Designing a minibinder for a DUF4176 protein

The target is a DUF4176 domain-containing protein from Bombilactobacillus.

Target sequence: MEHILPLGSIVHIKTDTQTDYMIVNRAALYQEGKQVGYFDYAAVIYPDGLNANNELTFFNREDITRVLFTGYINQVERELIRDYDQIVADSGYPKLPSH

Starting binder: GKKEYYNAYLPYYLDGRLYFFFVRFEIDDDDDSEAAKALKKAAKENVAASQKAMKLQYSGKGSKEEYEKAKKEAEKKAKAFEKALKKYQEELAQ

Predicted starting complex, target first:
Amino acid sequence: MEHILPLGSIVHIKTDTQTDYMIVNRAALYQEGKQVGYFDYAAVIYPDGLNANNELTFFNREDITRVLFTGYINQVERELIRDYDQIVADSGYPKLPSH
Amino acid sequence: GKKEYYNAYLPYYLDGRLYFFFVRFEIDDDDDSEAAKALKKAAKENVAASQKAMKLQYSGKGSKEEYEKAKKEAEKKAKAFEKALKKYQEELAQ
Repeated sequence: MEHILPLGSIVHIKTDTQTDYMIVNRAALYQEGKQVGYFDYAAVIYPDGLNANNELTFFNREDITRVLFTGYINQVERELIRDYDQIVADSGYPKLPSH
Repeated sequence: GKKEYYNAYLPYYLDGRLYFFFVRFEIDDDDDSEAAKALKKAAKENVAASQKAMKLQYSGKGSKEEYEKAKKEAEKKAKAFEKALKKYQEELAQ
């Protein structure tokens, strides 16, 4: 029952517990080979930000080991948090496992 | 060949307002297939239409009619993008 985190949140994840990841996208669809699915999050390394190679790290809520900072939440964000699970379910895309 | 990253948007509605999921997809840099070309074109048109709808929604500029037209165009381009993506995936499966 973990709620989706807002954009700008900074977290640590299971595969790299010492790197600060800043969430920049949610419900990020990814085409991997012949399948398309989604991850809960796409993130950049904080404080480096988006690099010239346009690299993103994709992971899911269950991969988060620590939340260092929770981003800004306005009314639209509260509504998205409320409805996120239904929105991604309605998309018809499968959830992708992180590595 | 190296994979090149491309982006697109897929719309969703929250309380009658149009919002967009981010989409990342990959195409090998040496893939010159008709399906790959069609997908790149559909994504470019999808991004342009989606950004226009976002700008009108957030700026408050433009008429209701202009905004509704931009929303419909963004939805149309999103459907075309999804169709092109599915076609591309099917050709990879062959």

All structures and changes in binding described here come from computation, not measurement.

1. What does D15→K/Q89→L do to the starting binder? The candidate ranks better and becomes the current lead. In a binder loop, D15 lay near the target's like-charged E79, whereas K15 forms a salt bridge with target D83, despite nearby R82. On the binder's second helix, L89 gives up a hydrogen bond to the target's K34 backbone and rests against Q31 and K34. Relieving acid repulsion plausibly helps, but neither mutation is tested alone.

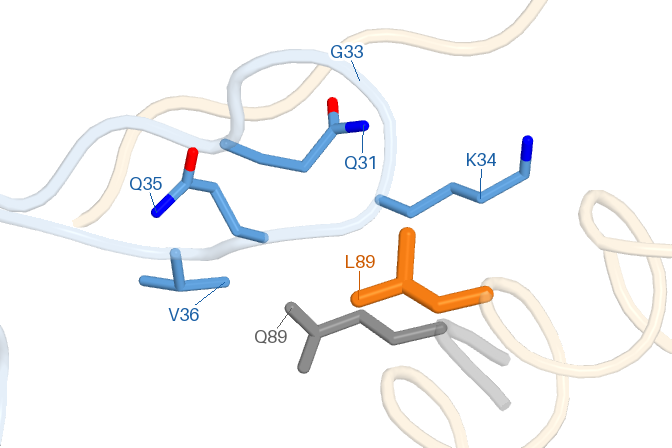
Q89→L near target Q31, K34 and V36, with the old side chain gray, the new one orange and target residues blue. Here and below, any dashes link polar atoms that lie close in one sampled model; some don't hold up in repeat predictions, and the text doesn't count them.

2. How does Y12→K/Y19→L fare? It ranks worse than the current lead. Y12, on the binder's first strand, touched target I87, and Y19, on the second, touched target L80. The candidate cannot be placed reliably on the target, so lost hydrophobic contact is only a possible explanation.

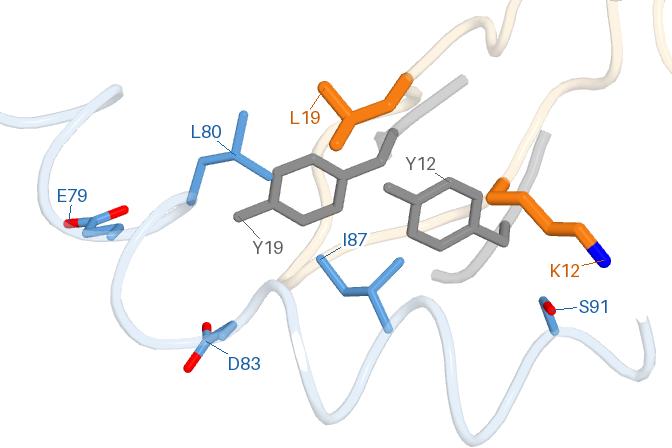
Y12→K/Y19→L near target L80, D83 and I87.

3. What comes of K15→R/E82→I? The pair is predicted to be neutral and is not kept. Arginine preserves the salt bridge to target D83, suggesting that either basic residue serves. On the binder's second helix, I82 only grazes target Y93, to which the glutamate hydrogen-bonded, so that bond appears dispensable.

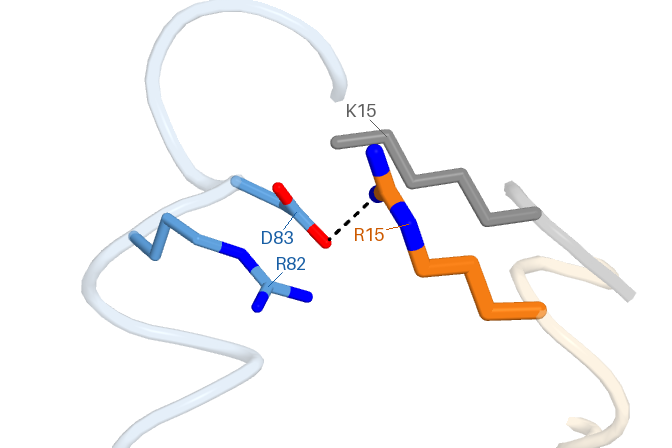
K15→R beside target R82 and D83.

4. What about F21→L/E26→F, both on the second strand? This candidate is expected to be a stronger binder and becomes the current lead. L21 keeps contact with target L29 and I87 but lets go of A27 and S91. F26 trades a hydrogen bond to target Y30 for packing against Y30 and Q31, retaining its backbone bond to Q31. An aromatic neighbor may suit Y30, though the credit cannot be divided.

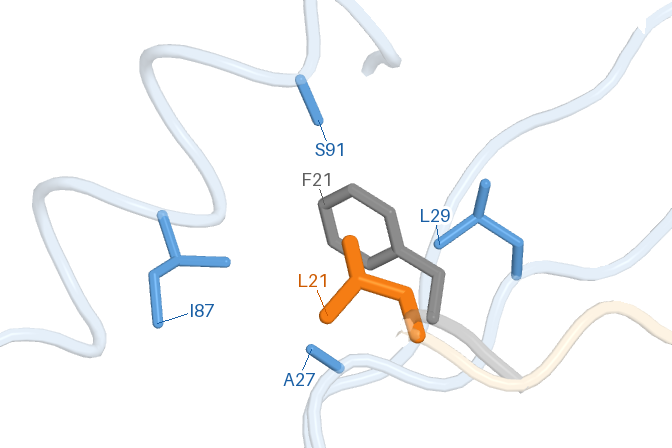
F21→L among target A27, L29, I87 and S91.

5. Where does L14→H/R24→I rank? It ranks worse, and both mutations are dropped. On the first strand, H14 still touches target D83 but loses Q86. R24 paired its backbone with target L29 and Q31 and lay against Y30; I24 keeps only the L29 pairing and touches F58 instead. Binder F22 also loses target L56, so a disturbed second strand may be responsible.

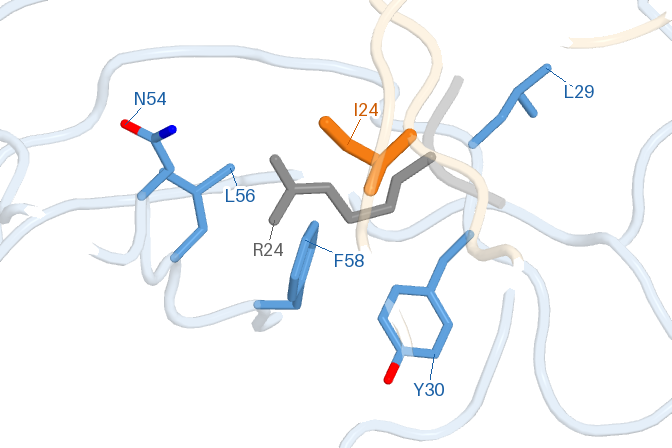
R24→I near target L29, Y30, L56 and F58.

6. What is the effect of Y12→L/R24→T? The predicted effect is neutral, and the current lead stays. L12 keeps the tyrosine's contact with target D90 and adds S91. T24 preserves the backbone pairing and the contact with target Y30, while adding F58. Threonine is well suited to strands, which may help it stand in for arginine here.

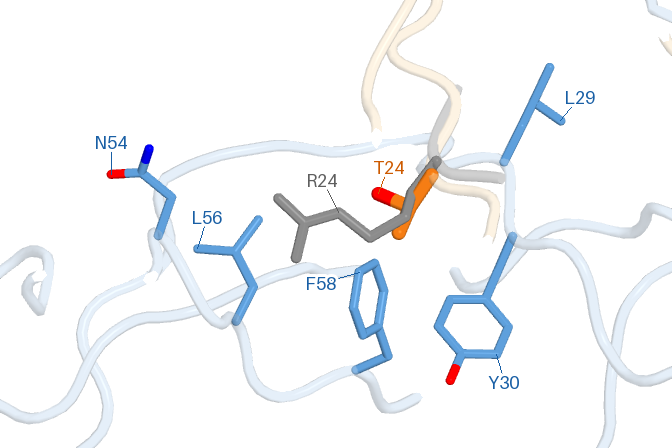
R24→T near target L29, Y30 and F58.

7. What does R24→I do alone? It is predicted to be deleterious, so R24 stays. I24 maintains the backbone pairing, touches target Y30 and gains F58, but binder F22 again loses target L56. Isoleucine may unsettle the neighboring packing, and it could by itself account for the result of candidate 5.

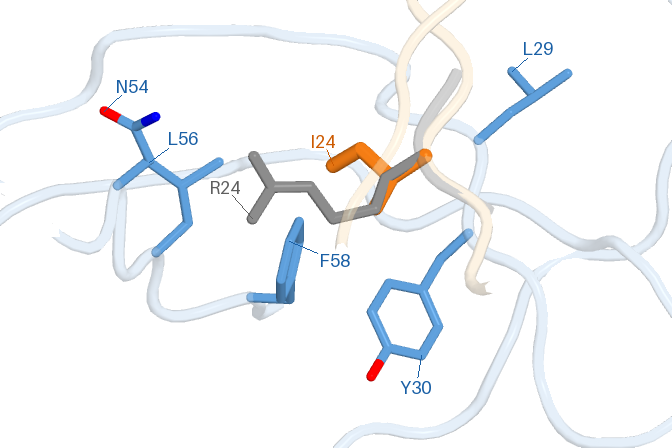
R24→I alongside target Y30, L56 and F58.

8. How does F22→I/A93→L compare with the current lead? It is expected to be a far weaker binder. F22 lay against target N25 and L56 while pairing its backbone with L29, and A93, in the binder's tail, touched target K34. No dependable binding arrangement emerges. Losing the ring in the middle of the paired strand is a plausible cause, but the tail mutation may contribute.

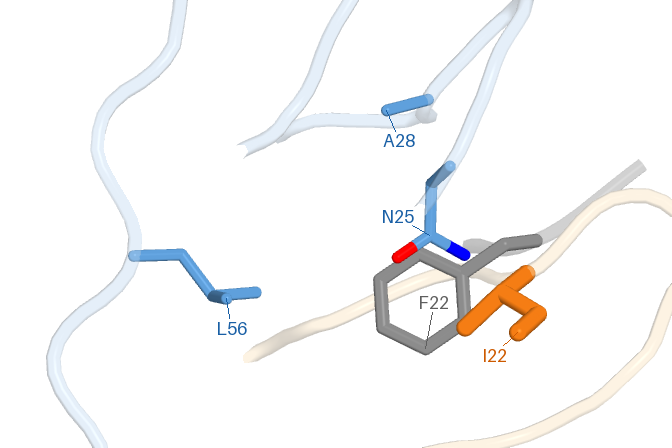
F22→I near target N25, A28 and L56.

9. What happens with R24→G/F25→K? The candidate ranks far worse, and its position on the target is uncertain. Glycine removes the side chain that met target Y30 and makes the strand more flexible, while lysine replaces the ring that met target Q31. Either could undermine the strand pairing.

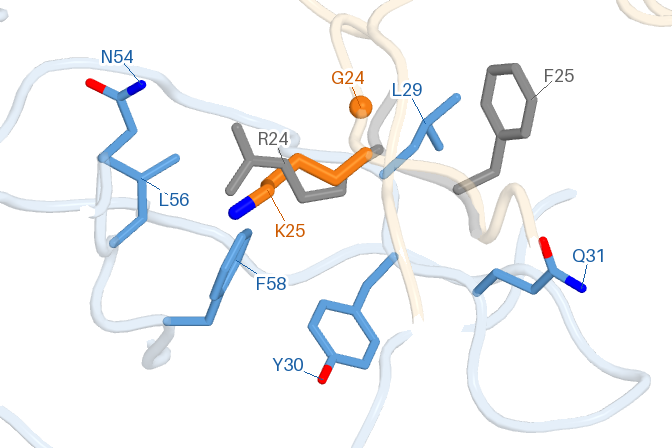
R24→G/F25→K near target L29, Y30 and Q31.

10. And Y12→R/V23→Y? These mutations are predicted to be strongly deleterious. Y12 contacted target D90, and V23 sat against target L29. Arginine might complement the aspartate, while tyrosine might crowd L29, but without a trustworthy model of the complex neither idea can be checked.

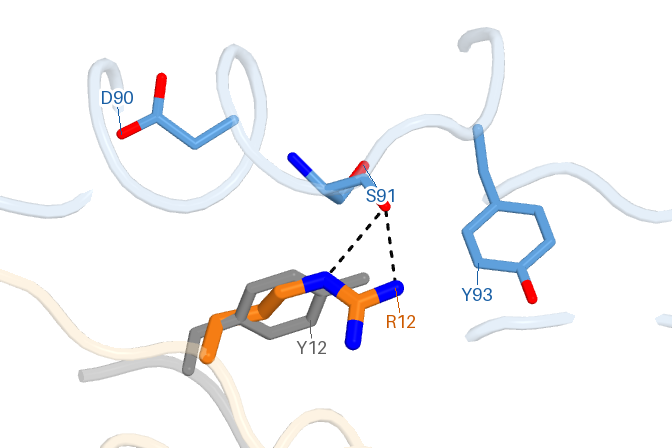
Y12→R near target D90, S91 and Y93.

11. What does L14→I change? It ranks about the same and is not adopted. Like leucine, isoleucine touches D83 and Q86 on the target helix, and it also reaches I87 and D90. Touching more residues does not necessarily improve a prediction.

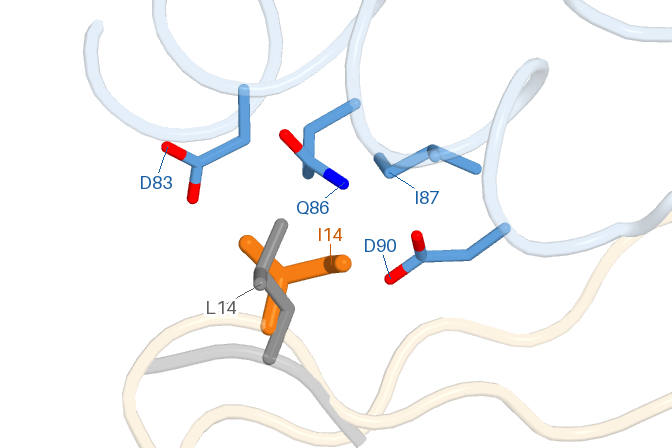
L14→I against target D83, Q86, I87 and D90.

12. How does L14→H/Y19→R turn out? It ranks better and takes over as the current lead. H14 hydrogen-bonds to target D83 and nestles against E79, L80 and I87. R19 merely brushes target V76, giving up the tyrosine's contacts with L80, D83 and I87, and binder K15 loses its salt bridge. Histidine seems to assume the tyrosine's role, including its bond to D83. It made no such bond beside Y19 in candidate 5, so these mutations may depend on each other.

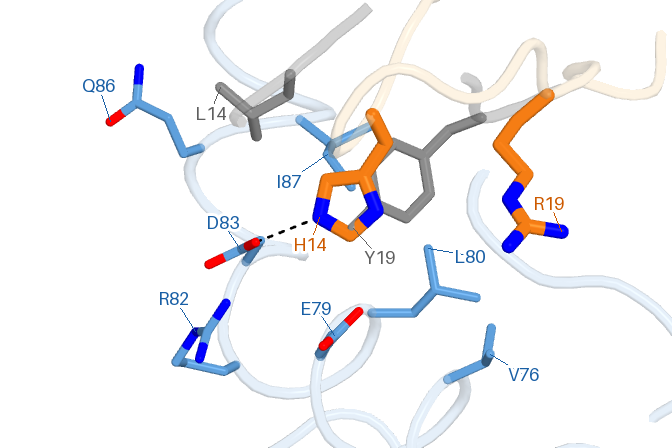
L14→H/Y19→R near target V76, E79, L80, D83 and I87.

13. What follows from A93→P/Q94→N in the binder's tail? The pair is predicted to be beneficial and joins the current lead. P93 has less contact with target K34 than alanine did, but N94 hydrogen-bonds to K34, whereas glutamine had no lasting partner. The backbone of binder L92 also bonds to K34. Proline may stiffen the tail in a useful shape, though its effect is not isolated.

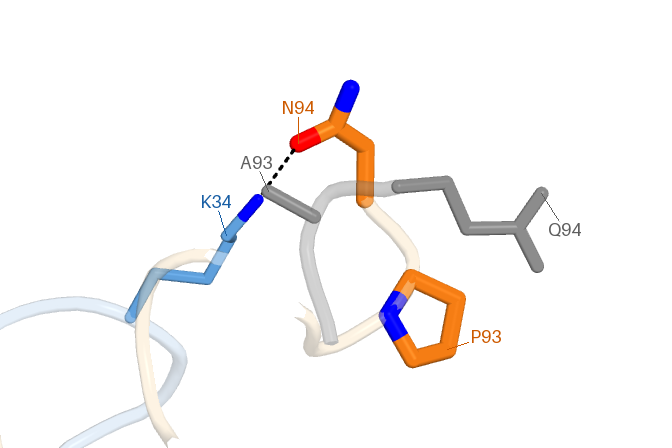
A93→P/Q94→N beside target K34.

14. How does V23→A/R24→I perform? A far weaker binder is expected. A23 still touches target L29, with less hydrophobic surface to offer. I24 keeps the backbone pairing and target F58 but loses Y30, and binder F22 once more parts from target L56. Isoleucine was already unfavorable alone, and the smaller neighbor may compound the loss.

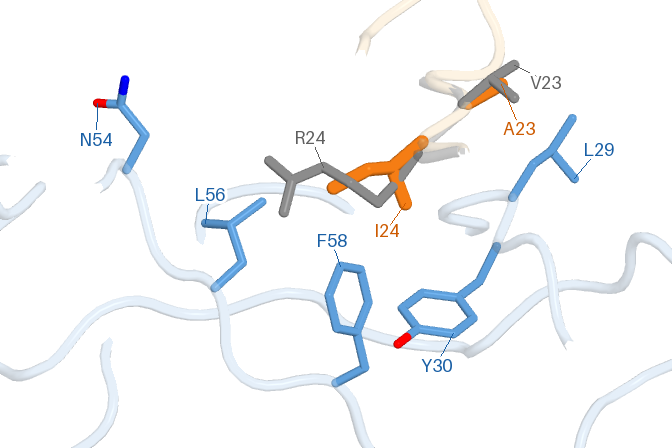
V23→A/R24→I near target L29, Y30, L56 and F58.

15. What is the result of F22→M/L85→Y? It ranks far worse than the current lead. M22 retains the backbone bond to target L29 but loses N25 and L56. On the binder's second helix, L85 only skimmed target V36, while Y85 sits against it and hydrogen-bonds to target Q31. Together with candidate 8, this suggests that the F22 ring matters, although neither replacement is tested alone.

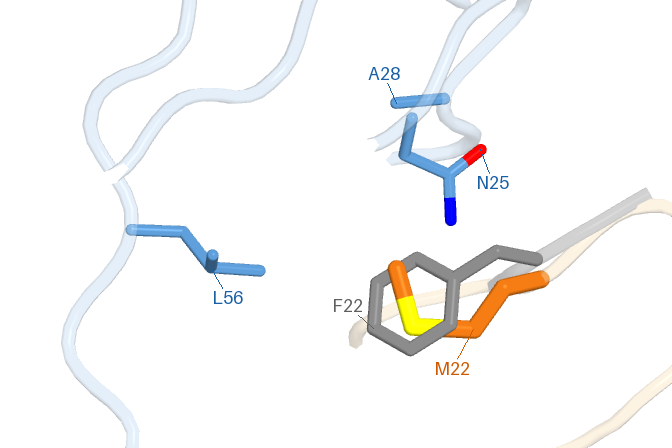
F22→M near target N25, A28 and L56.

16. What does Y5→N do on the first strand? It is predicted to be beneficial, giving a new current lead. Tyrosine leaned on target N54 and hydrogen-bonded to the backbone of N53 and N54; asparagine keeps only the N53 bond. Elsewhere, binder R17 gains a salt bridge with target E79. A small polar residue may fit this target loop more easily, but the local contacts do not explain the gain.

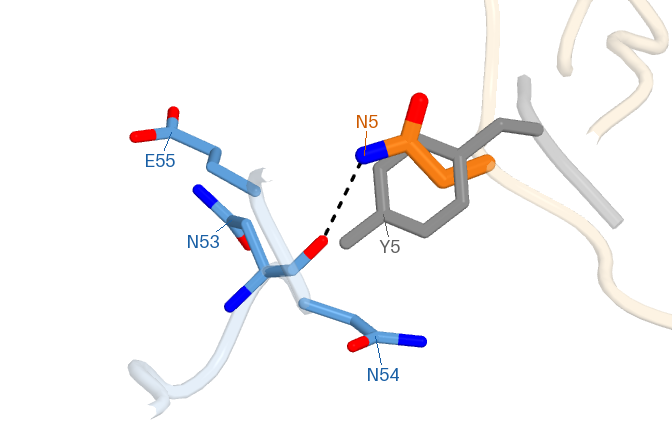
Y5→N beside target N53, N54 and E55.

17. Where does R19→K/E82→Y land? It ranks level with the current lead, which is retained. R19 has been touching target L80, while K19 finds no consistent partner. Y82 makes only glancing contact with target V36 and Y93, much as the glutamate did with Y93. Neither position seems to contribute much direct contact at this stage.

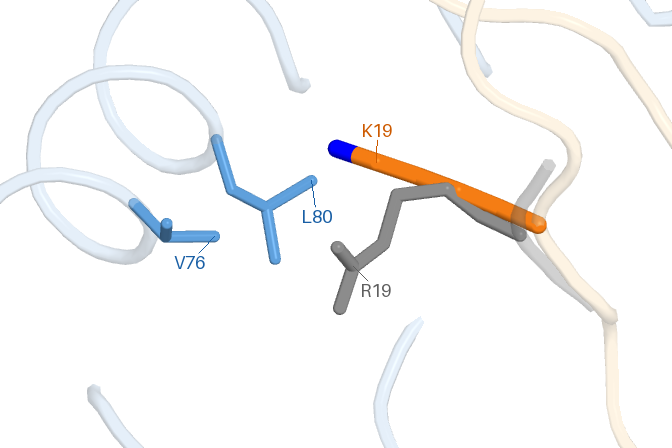
R19→K near target V76 and L80.

18. What about R19→Y/R24→T? The combination is predicted to be strongly deleterious. Y19 touches target L80 as arginine did, but binder H14 loses E79 and L80. T24 keeps the strand pairing and target Y30 and F58, yet lacks arginine's hydrogen bond to the target's N54 backbone; binder N5 also loses its bond to N53. Since threonine was tolerated in candidate 6, the cost may come from Y19 competing with H14, or from this lead relying more on R24.

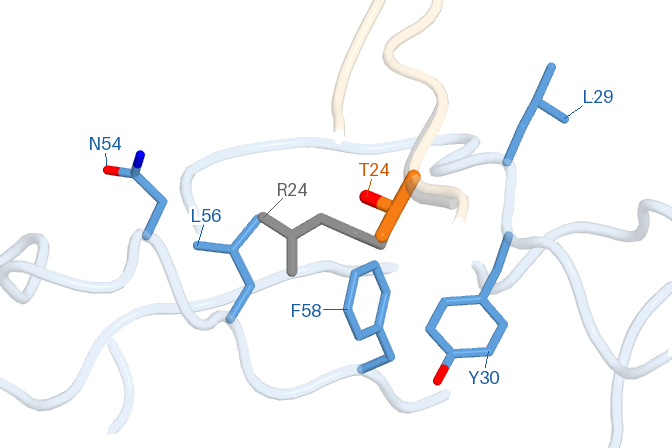
R24→T near target Y30, N54 and F58.

19. How does L21→W fare? No change in predicted binding results, and leucine stays. Leucine touches target L29, while tryptophan also reaches A27, I87, V88 and S91. Binder F22 loses target F58, which may offset the added contact. The site evidently has room for a large ring without rewarding it.

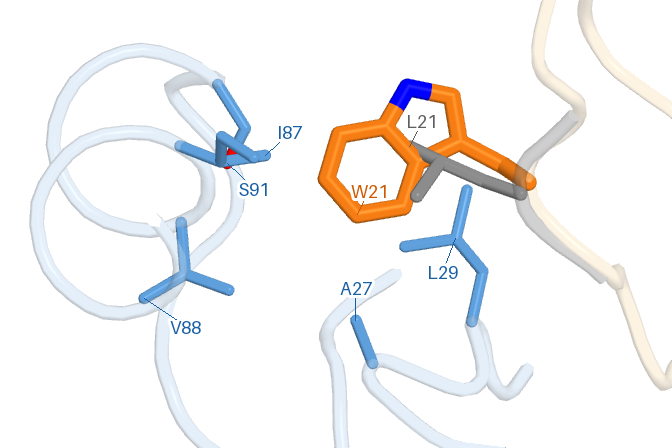
L21→W among target A27, L29, I87, V88 and S91.

The best design overall is candidate 16, which ranks far better than the start and has a confidently predicted interface. It carries Y5→N/L14→H/D15→K/Y19→R/F21→L/E26→F/Q89→L/A93→P/Q94→N.

Final binder: GKKENYNAYLPYYHKGRLRFLFVRFFIDDDDDSEAAKALKKAAKENVAASQKAMKLQYSGKGSKEEYEKAKKEAEKKAKAFEKALKKYLEELPN

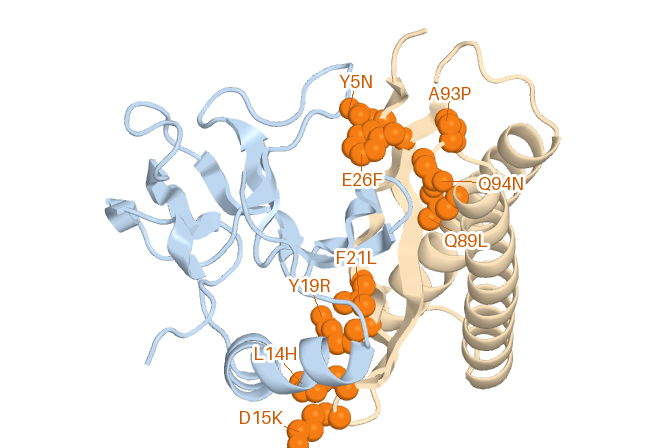
The final complex, with the target pale blue, the binder pale orange and side chains that differ from the start as orange spheres.

The predictions favor a binder whose second strand pairs with the target's backbone at L29 and Q31. Along that strand, they favor phenylalanine at 22 against target N25, L56 and F58, valine at 23 against L29, and arginine at 24 across Y30 and F58, reaching the N54 backbone. The preferred design also has aromatic residues at 25 and 26 by target Q31 and Y30, and a hydrophobic residue at 21, where size matters little.

Facing the target's acidic E79 and D83, the favored arrangement is histidine at binder position 14 with basic residues at 15, 17 and 19. Around target K34, it is leucine at 89 and a tail that can hydrogen-bond, and by target N53 it is asparagine at 5.

The clearest thing to avoid is isoleucine at binder position 24. Replacing F22, V23 or F25, putting a positive charge at 12, or restoring Y19 beside H14 also looks risky, although that evidence comes only from paired mutations.